The starting design was a 114-residue nanobody set against strands and loops of its target, an auto-transporter adhesin head GIN domain-containing protein from Flavobacterium.

Target sequence: MKLKILLLFLFISITARSQETMTFKAKNYKATSVWNFITPNYALTNEVKVQIAKTENGGILKLSAATTNTNFILSGTVYVYLSDNSFISCTDKGIFENSQNTLNSYFVFTAAEMTKLKQSNIASIRFNIKGTSNDFSSQTGNFTAINKQSNFTMTHTNSKNTFDTVKEISSLYL

Starting nanobody: QVQLVESGGGLVQAGGSLRLSCAASGSTDDILAMGWYRQAPGKQRELVAAIVVGGIIDYADSVKGRFTLSRDNAKNTVYLQMNSLKPEDTAVYYCNVFTDRRYWGQGTQVTVSS

Predicted complex (target, then binder):
């Protein structure tokens, strides 16, 4: 009786910890955790959220930035730089859903590109936020998200640890 | 602590050029980004150009192709070469360094007359 209860708790704990999902076009996909990449020049929050999902034929990159103006669009070609000094160029297909002070934009990886992502950690992501034609803003232009863990506090210490993006992306295929 | 020393602002006619300089001193080992912001009267402060660790430079769309940021790592100094200046570039330009926190210079005025 006690052993069966322990096995049930282990099973629940294992399943609860092992899998996040991403909703994309009303469908749920297996996804990594949400990575808060330090984005030093994005002065509003100093961070951008990064998440990758596995699809049947490749993957999805979700980029999320806090904003004060949901008429801005995180758009244009996204460059994903890898620690092996290669990169992936993601074409902008106009897929975004901005709401409640957040820009959310989605980009697609091919199966070959997902294979690259399983082999080398993401070092940085370069992206653009397009603004309205008439206003200067600290939230528009070109930005670089760095694979360094952010401490969400307004305090003193910058984490020197990186996210193990290879491990998390590879886990989507287990 | 990081100390920032800015120079190079001034008055220039439209179409002209200026070069801004910012030197960082003090606790500079953990600099993740260094560059320039600007603030025009009645506007919010905006990114102009900043170099990110690893050598990538982020530019505002409004200055791309006209402004060039460069760095002298031996001196912890960044330079902003501003070409083809427009009256809309008139602002106070602030040097900025990001480590675990954001540091600002005192600002230097750039005025572009038509």
């Amino acid at each position: 009786m006690k052993l069966k209860i322990l096995l049930l708790f282990l099973f629940i704990s294992i399943t609860a910890r092992s899998q996040e999902t991403m909703t994309f076009k009303a469908k749920n996909y297996k996804a990594t955790s949400v990575w808060n990449f330090i984005t030093p020049n994005y002065a509003l929050t100093n961070e951008v959220k990064v998440q990758i999902a596995k699809t049947e034929n490749g993957g999805i990159l979700k980029l999320s930035a806090a904003t004060t103006n949901t008429n801005f669009i995180l758009s244009g070609t996204v460059y994903v730089y890898l620690s092996d000094n290669s990169f992936i160029s993601c074409t902008d297909k106009g897929i975004f859903e901005n709401s409640q002070n957040t820009l959310n934009s989605y980009f697609v990886f091919t199966a070959a590109e997902m294979t690259k992502l399983k082999q080398s950690n993401i070092a940085s992501i370069r992206f653009n936020i397009k603004g309205t034609s008439n206003d200067f803003s600290s939230q528009t232009g070109n930005f670089t998200a760095i694979n360094k863990q952010s401490n969400f506090t307004m305090t003193h210490t910058n984490s020197k640890n990186t996210f193990d993006t290879v491990k998390e992306i590879s886990s989507l295929y287990l | 602590q990081v100390q920032l020393v800015e120079s190079g602002g001034g008055l220039v006619q439209a179409g002209g050029s200026l070069r801004l300089s910012c030197a960082a001193s003090g606790s500079t080992d953990d600099i993740l980004a260094m560059g320039w912001y600007r603030q025009a009267p009645g506007k919010q402060r905006e990114l102009v150009a900043a170099i990110v660790v690893g050598g990538i430079i982020d530019y505002a769309d409004s200055v791309k192709g006209r402004f060039t940021l460069s760095r002298d790592n031996a001196k912890n100094t960044v330079y902003l070469q501003m070409n083809s200046l427009k009256p809309e570039d008139t602002a106070v330009y602030y040097c900025n360094v990001f480590t675990d926190r954001r540091y600002w210079g005192q600002g230097t005025q750039v005025t572009v007359s038509s």

All structures and outcomes described here were computed, not measured. Residues are numbered sequentially along each chain, without an antibody scheme.

The nanobody's CDR2 lay along the strands, with V52 against target T144 and I146, I56 against target Y81 and R126, and D58 hydrogen bonded to target N41 and T144. In CDR1, L32 rested on target I38 and K148. Binder A33, also in CDR1, joined F98 and R102 of CDR3 around target P40. The framework took part too, with E46 against target F136 and S137, and L47 against target N41 and F143.

## Mutant 1: V52F

The change V52F, in CDR2, brought a large predicted loss. Valine had fitted against target T144 and I146, whereas with phenylalanine the nanobody could not be placed reliably. The aromatic ring was probably too bulky for the space over this strand.

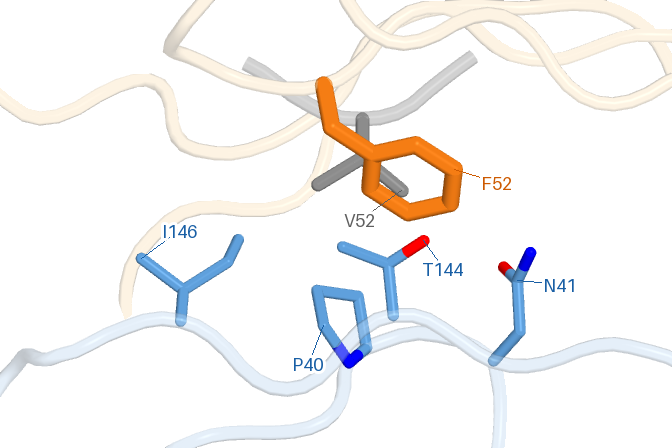
V52F beside target P40, N41, T144 and I146, with the old side chain gray, the new one orange and the target's residues blue. In every panel, a dashed line is a polar contact in that particular model; only those that persist from model to model count as bonds in the text.

## Mutant 2: R102Y

With R102Y in CDR3, the nanobody was predicted to bind far worse. Arginine had touched target A43 and hydrogen bonded to target N46 and the P40 backbone. The mutant had no dependable binding position, perhaps because tyrosine lacks arginine's flexible reach and multiple hydrogen bond donors.

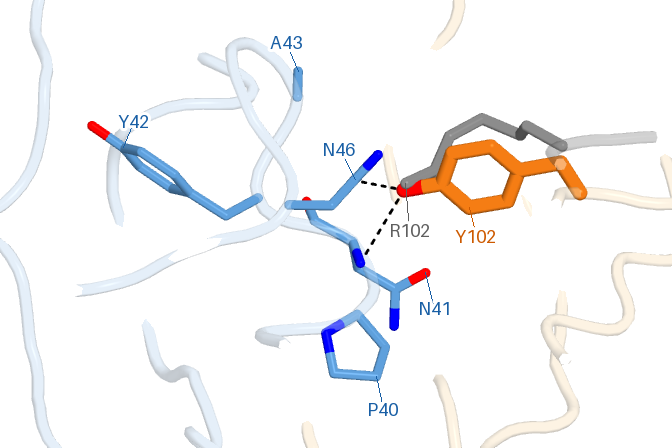
R102Y with target P40, N41, Y42, A43 and N46.

## Mutant 3: I56N

Predicted affinity was higher after I56N in CDR2. Isoleucine had leaned on target Y81 and R126, while asparagine lay against target T144. Binder D58 gained a salt bridge to target R126 and packing against N41, and a hydrogen bond to target N142 came from binder K64 as one from the binder's Y59 backbone disappeared. Removing a hydrophobic neighbour may have freed the target arginine to pair with the aspartate. This mutant became the best design so far.

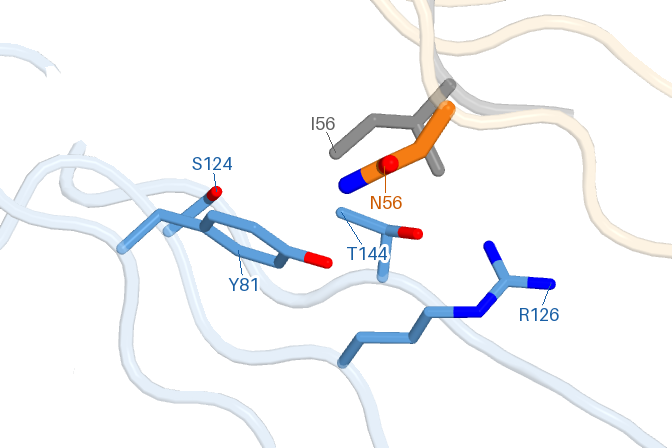
I56N with target Y81, S124, R126 and T144.

## Mutant 4: F98I

The CDR3 change F98I left the nanobody much less likely to bind, by the model. Phenylalanine had covered target P40 and N46, and no convincing complex emerged with isoleucine. Aromatic rings stack well on proline, which a branched aliphatic side chain may have been unable to imitate.

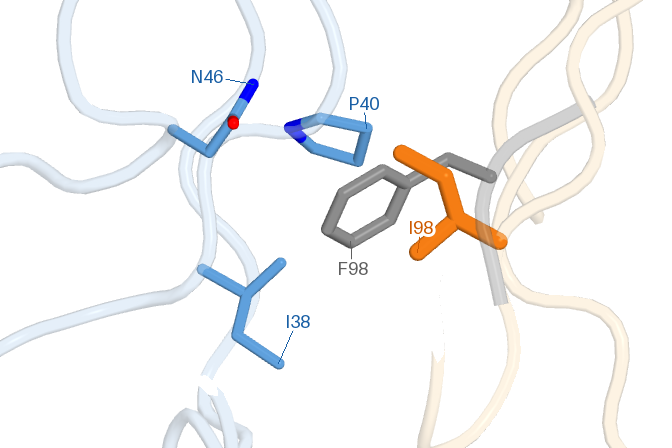
F98I with target I38, P40 and N46.

## Mutant 5: F98V

At the same position, F98V weakened the modelled interaction. Valine still reached target P40 but not N46, and the nanobody shifted. Binder N56 moved from target T144 to R126, binder I57 lost its backbone hydrogen bond to that arginine, and binder D58 stopped packing against target N41. A smaller side chain in CDR3 thus seemed to unsettle CDR2 as well.

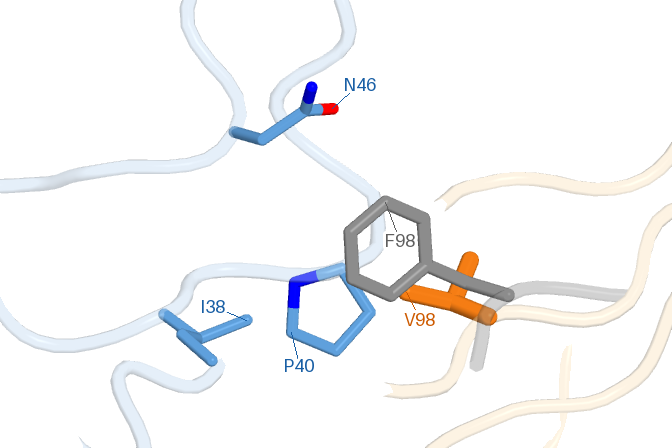
F98V with target I38, P40 and N46.

## Mutant 6: A33S

A33S, in CDR1, gave a predicted gain. Serine kept alanine's contact with target P40 and added a hydrogen bond to target N41, suggesting that a small polar group suited this spot. Binder Y37 also gained a hydrogen bond to that asparagine, and binder N56 met target Y81, although binder R102 let go of target A43 and N46. The best design so far now carried I56N and A33S.

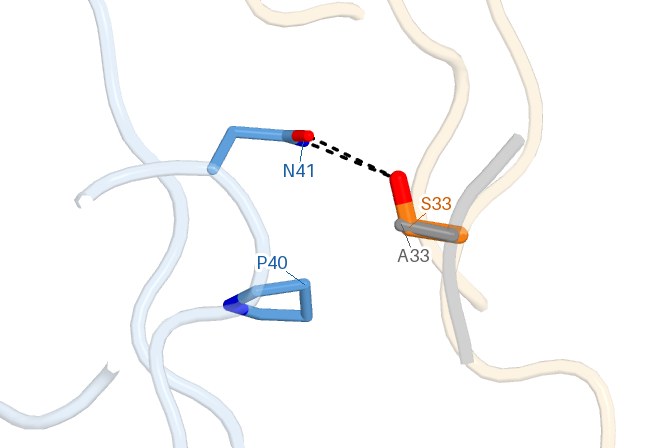
A33S with target P40 and N41.

## Mutant 7: D30E

Predicted affinity was about the same with D30E in CDR1. Aspartate had formed a salt bridge with target K160, while the longer glutamate found no lasting partner. That bridge apparently contributed little, as is common for charge pairs exposed to water. The change was not kept.

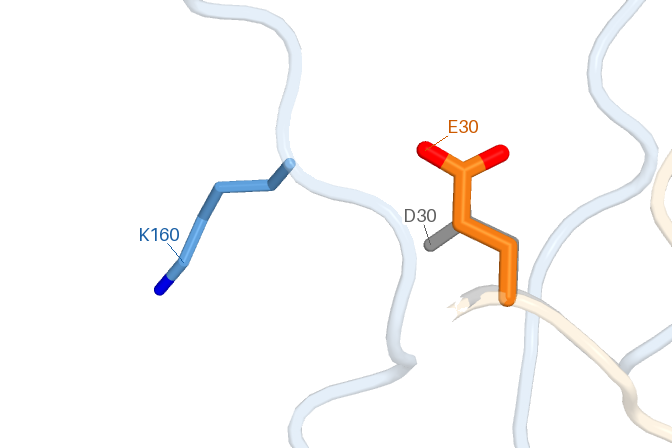
D30E with target K160.

## Mutant 8: F98V

F98V was tried again, now alongside binder S33, and was predicted to bind worse than the best design so far. Valine held on to target P40 and exchanged target N46 for F152. The new hydrophobic contact evidently did not make up for the missing ring.

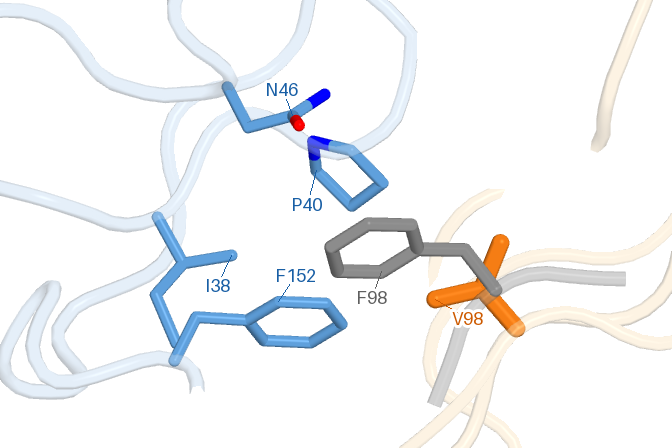
F98V with target I38, P40, N46 and F152.

## Mutant 9: F98N

The modelled interaction became far weaker with F98N. Asparagine touched target P40 and hydrogen bonded to target N41 and N46, but the nanobody moved. Despite some new packing elsewhere, binder S33 and L47 lost their contacts with target N41, and binder V52 left target I146. Added hydrogen bonds seemed a poor substitute for phenylalanine's broad, flat surface.

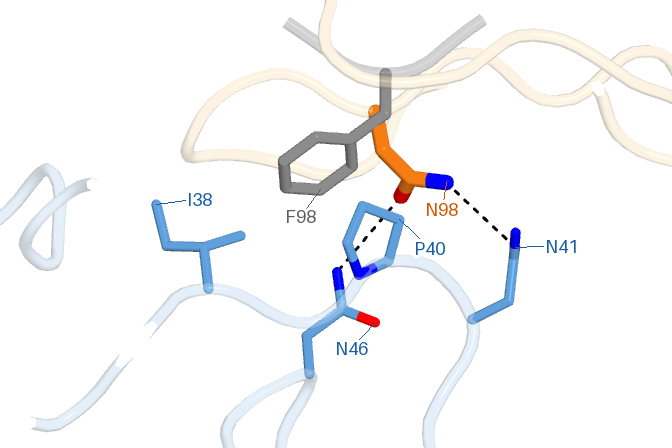
F98N with target I38, P40, N41 and N46.

## Mutant 10: D58N

D58N, in CDR2, sharply lowered predicted affinity. Aspartate had nestled against target N41, N142, F143 and T144, hydrogen bonding to N41 and to both the side chain and backbone of T144. No trustworthy placement was found for the mutant. Asparagine is nearly the same size, so the likely cause was the lost negative charge or the replacement of a hydrogen bond acceptor with a donor.

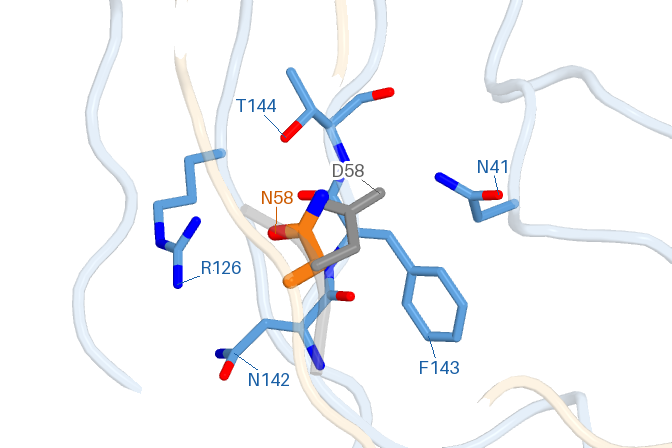
D58N laid onto the earlier design's pose, with target N41, R126, N142, F143 and T144.

## Mutant 11: L32S

A predicted loss followed L32S in CDR1. Leucine had lain against target I38 and K148, whereas serine only grazed target P40, I146 and K148. Isoleucine and the stem of lysine offer a nonpolar surface, which the short, polar serine probably could not cover.

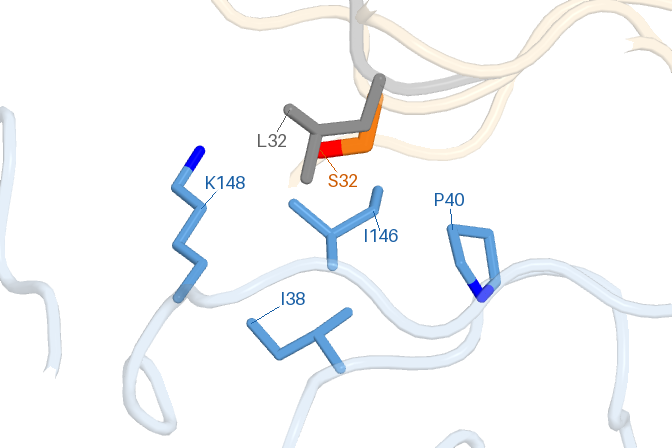
L32S with target I38, P40, I146 and K148.

## Mutant 12: Y59N

The nanobody was predicted to bind better with Y59N in CDR2. Asparagine preserved tyrosine's backbone-to-backbone hydrogen bond with target N142 and added another bond to that residue. Binder D61 picked up hydrogen bonds to target N128 and N142, and binder L47 packed against target F143, while binder K64 released target N142. A compact amide may have fitted this polar patch more easily than a large ring. Y59N joined I56N and A33S in the best design so far.

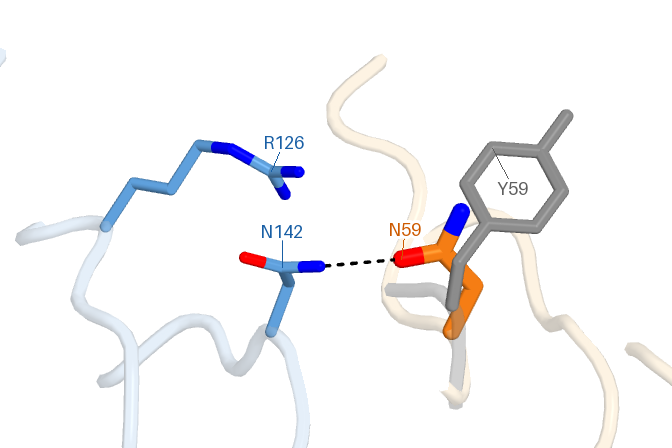
Y59N with target R126 and N142.

## Mutant 13: V52I

V52I, in CDR2, left the modelled interaction essentially unchanged. Isoleucine retained valine's contacts with target T144 and I146 and also reached P40, but binder V53 came off target I146 and binder N56 off target T144. These effects may have cancelled. The site seemed to have room for an extra carbon, though not for the ring tried earlier, and valine stayed.

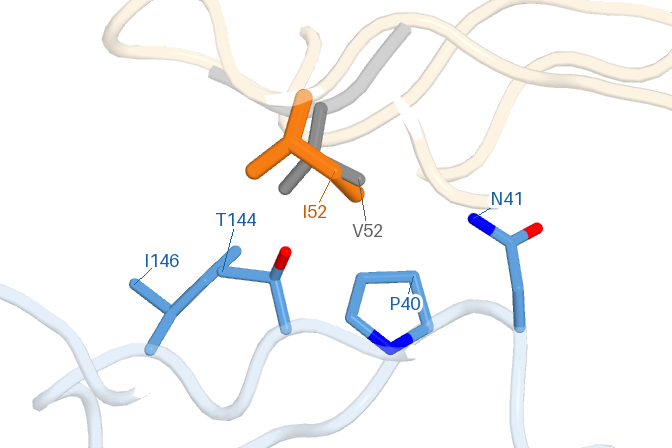
V52I with target P40, N41, T144 and I146.

## Mutant 14: D30S

The CDR1 change D30S produced neither a predicted gain nor a loss. In the best design so far, aspartate no longer had a persistent contact with the target, and serine made none either. The charge appeared dispensable, and the change was not carried forward.

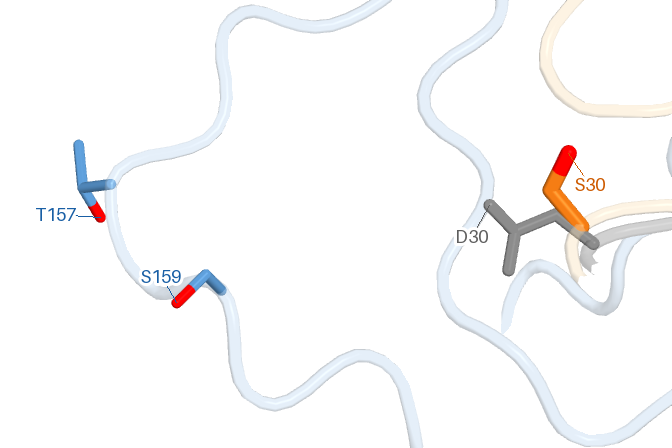
D30S with target T157 and S159.

## Mutant 15: D30Y

With D30Y, the nanobody was about as likely to bind as before, by the model. Like aspartate, tyrosine did not settle on the target, so this position probably had enough open space to take a ring without using it. Aspartate remained.

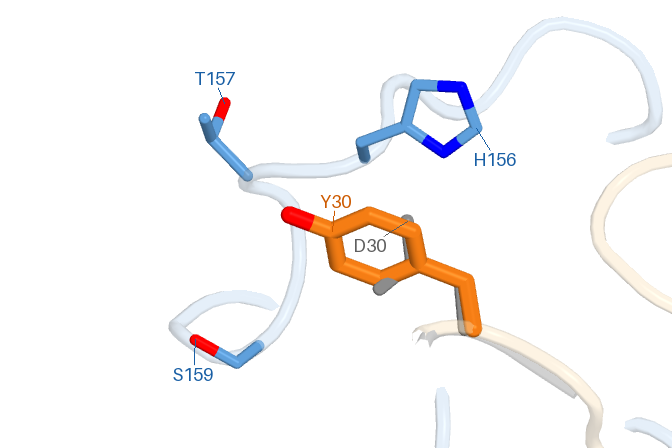
D30Y with target H156, T157 and S159.

## Mutant 16: I57G

Predicted affinity was lower for I57G in CDR2. The backbone hydrogen bond to target R126 survived, and binder G54, N56 and N59 gained hydrogen bonds to target S124, Y81 and R126, respectively. However, binder V53 lost its packing against target I146, as did binder N56 against target Y81 and T144. Isoleucine may have braced the loop in a shape that flexible glycine could not hold.

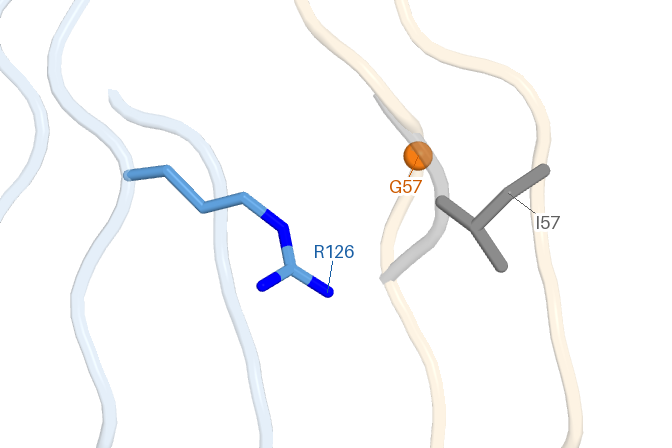
I57G with target R126.

## Mutant 17: D100S

D100S, in CDR3, made no clear difference to predicted affinity. Aspartate had only brushed target M154, and serine had no consistent contact, so there was presumably little to lose. The change was not adopted.

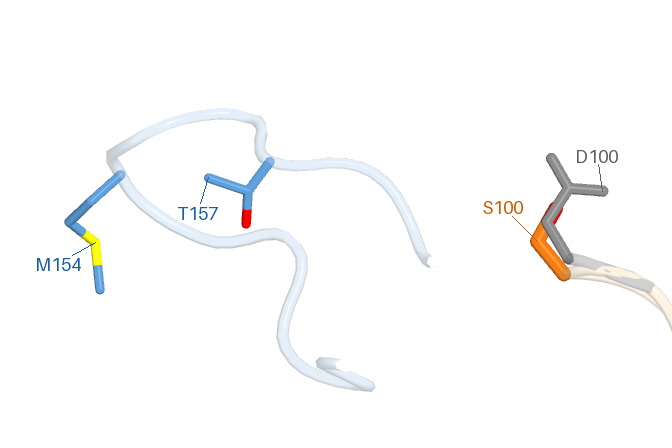
D100S with target M154 and T157.

## Mutant 18: D30N

The CDR1 mutant D30N was predicted to bind about as well as the best design so far. Neither aspartate nor asparagine engaged the target steadily, and binder N56 lost its contact with target Y81 at no evident cost. Aspartate was retained. The same chemical swap had been very costly at binder position 58, which showed how much a change depends on its surroundings.

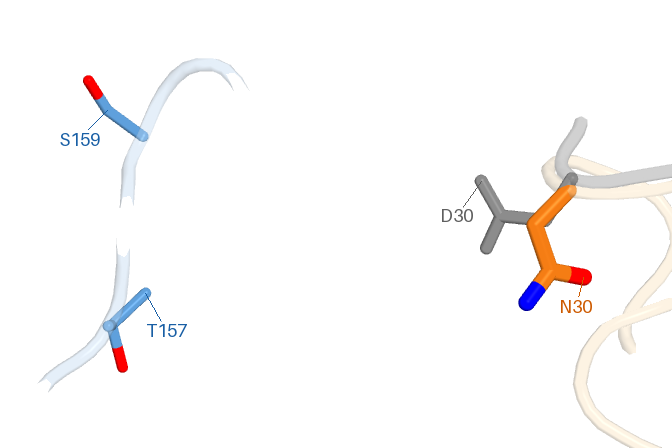
D30N with target T157 and S159.

## The resulting design

The best design overall was mutant 12, which combined A33S, I56N and Y59N and was predicted to bind far better than the starting nanobody, with a confidently modelled interface.

Final nanobody: QVQLVESGGGLVQAGGSLRLSCAASGSTDDILSMGWYRQAPGKQRELVAAIVVGGNIDNADSVKGRFTLSRDNAKNTVYLQMNSLKPEDTAVYYCNVFTDRRYWGQGTQVTVSS

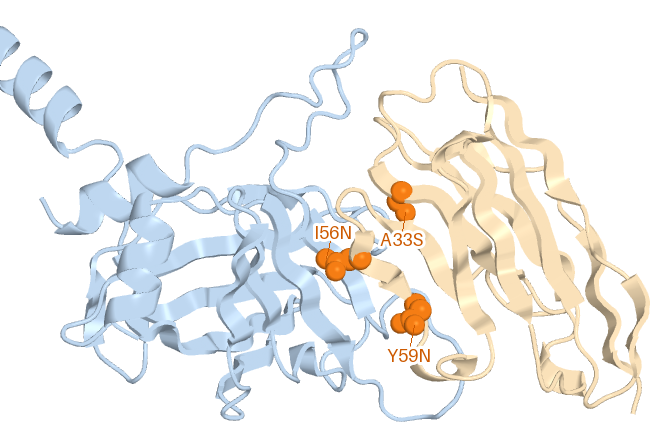
The whole final complex, with the target pale blue, the binder pale orange and the side chains changed by A33S, I56N and Y59N as orange spheres.

The predictions favored a binder that met the target's polar residues with compact polar side chains. Aspartate at binder position 58 was central, hydrogen bonding to target N41 and T144 and pairing with target R126. Around it, asparagine was preferred to isoleucine at 56, beside target Y81 and T144, and to tyrosine at 59, beside target N142. Serine at binder position 33 added a bond to target N41. Framework residues Y37, E46, L47, A60 and D61 extended the interface, though none was varied.

The predictions also favored well-fitted nonpolar side chains on the binder: phenylalanine at 98 over target P40, leucine at 32 against target I38 and K148, and valine or isoleucine at 52 against target T144 and I146. The changes to avoid were neutralizing binder D58, replacing the ring at 98 with a smaller side chain, and putting serine at 32, phenylalanine at 52 or glycine at 57. Arginine at binder position 102, bonded to the backbone of target P40, was strongly preferred to tyrosine. Binder positions 30 and 100 tolerated every change tried but offered no predicted gain.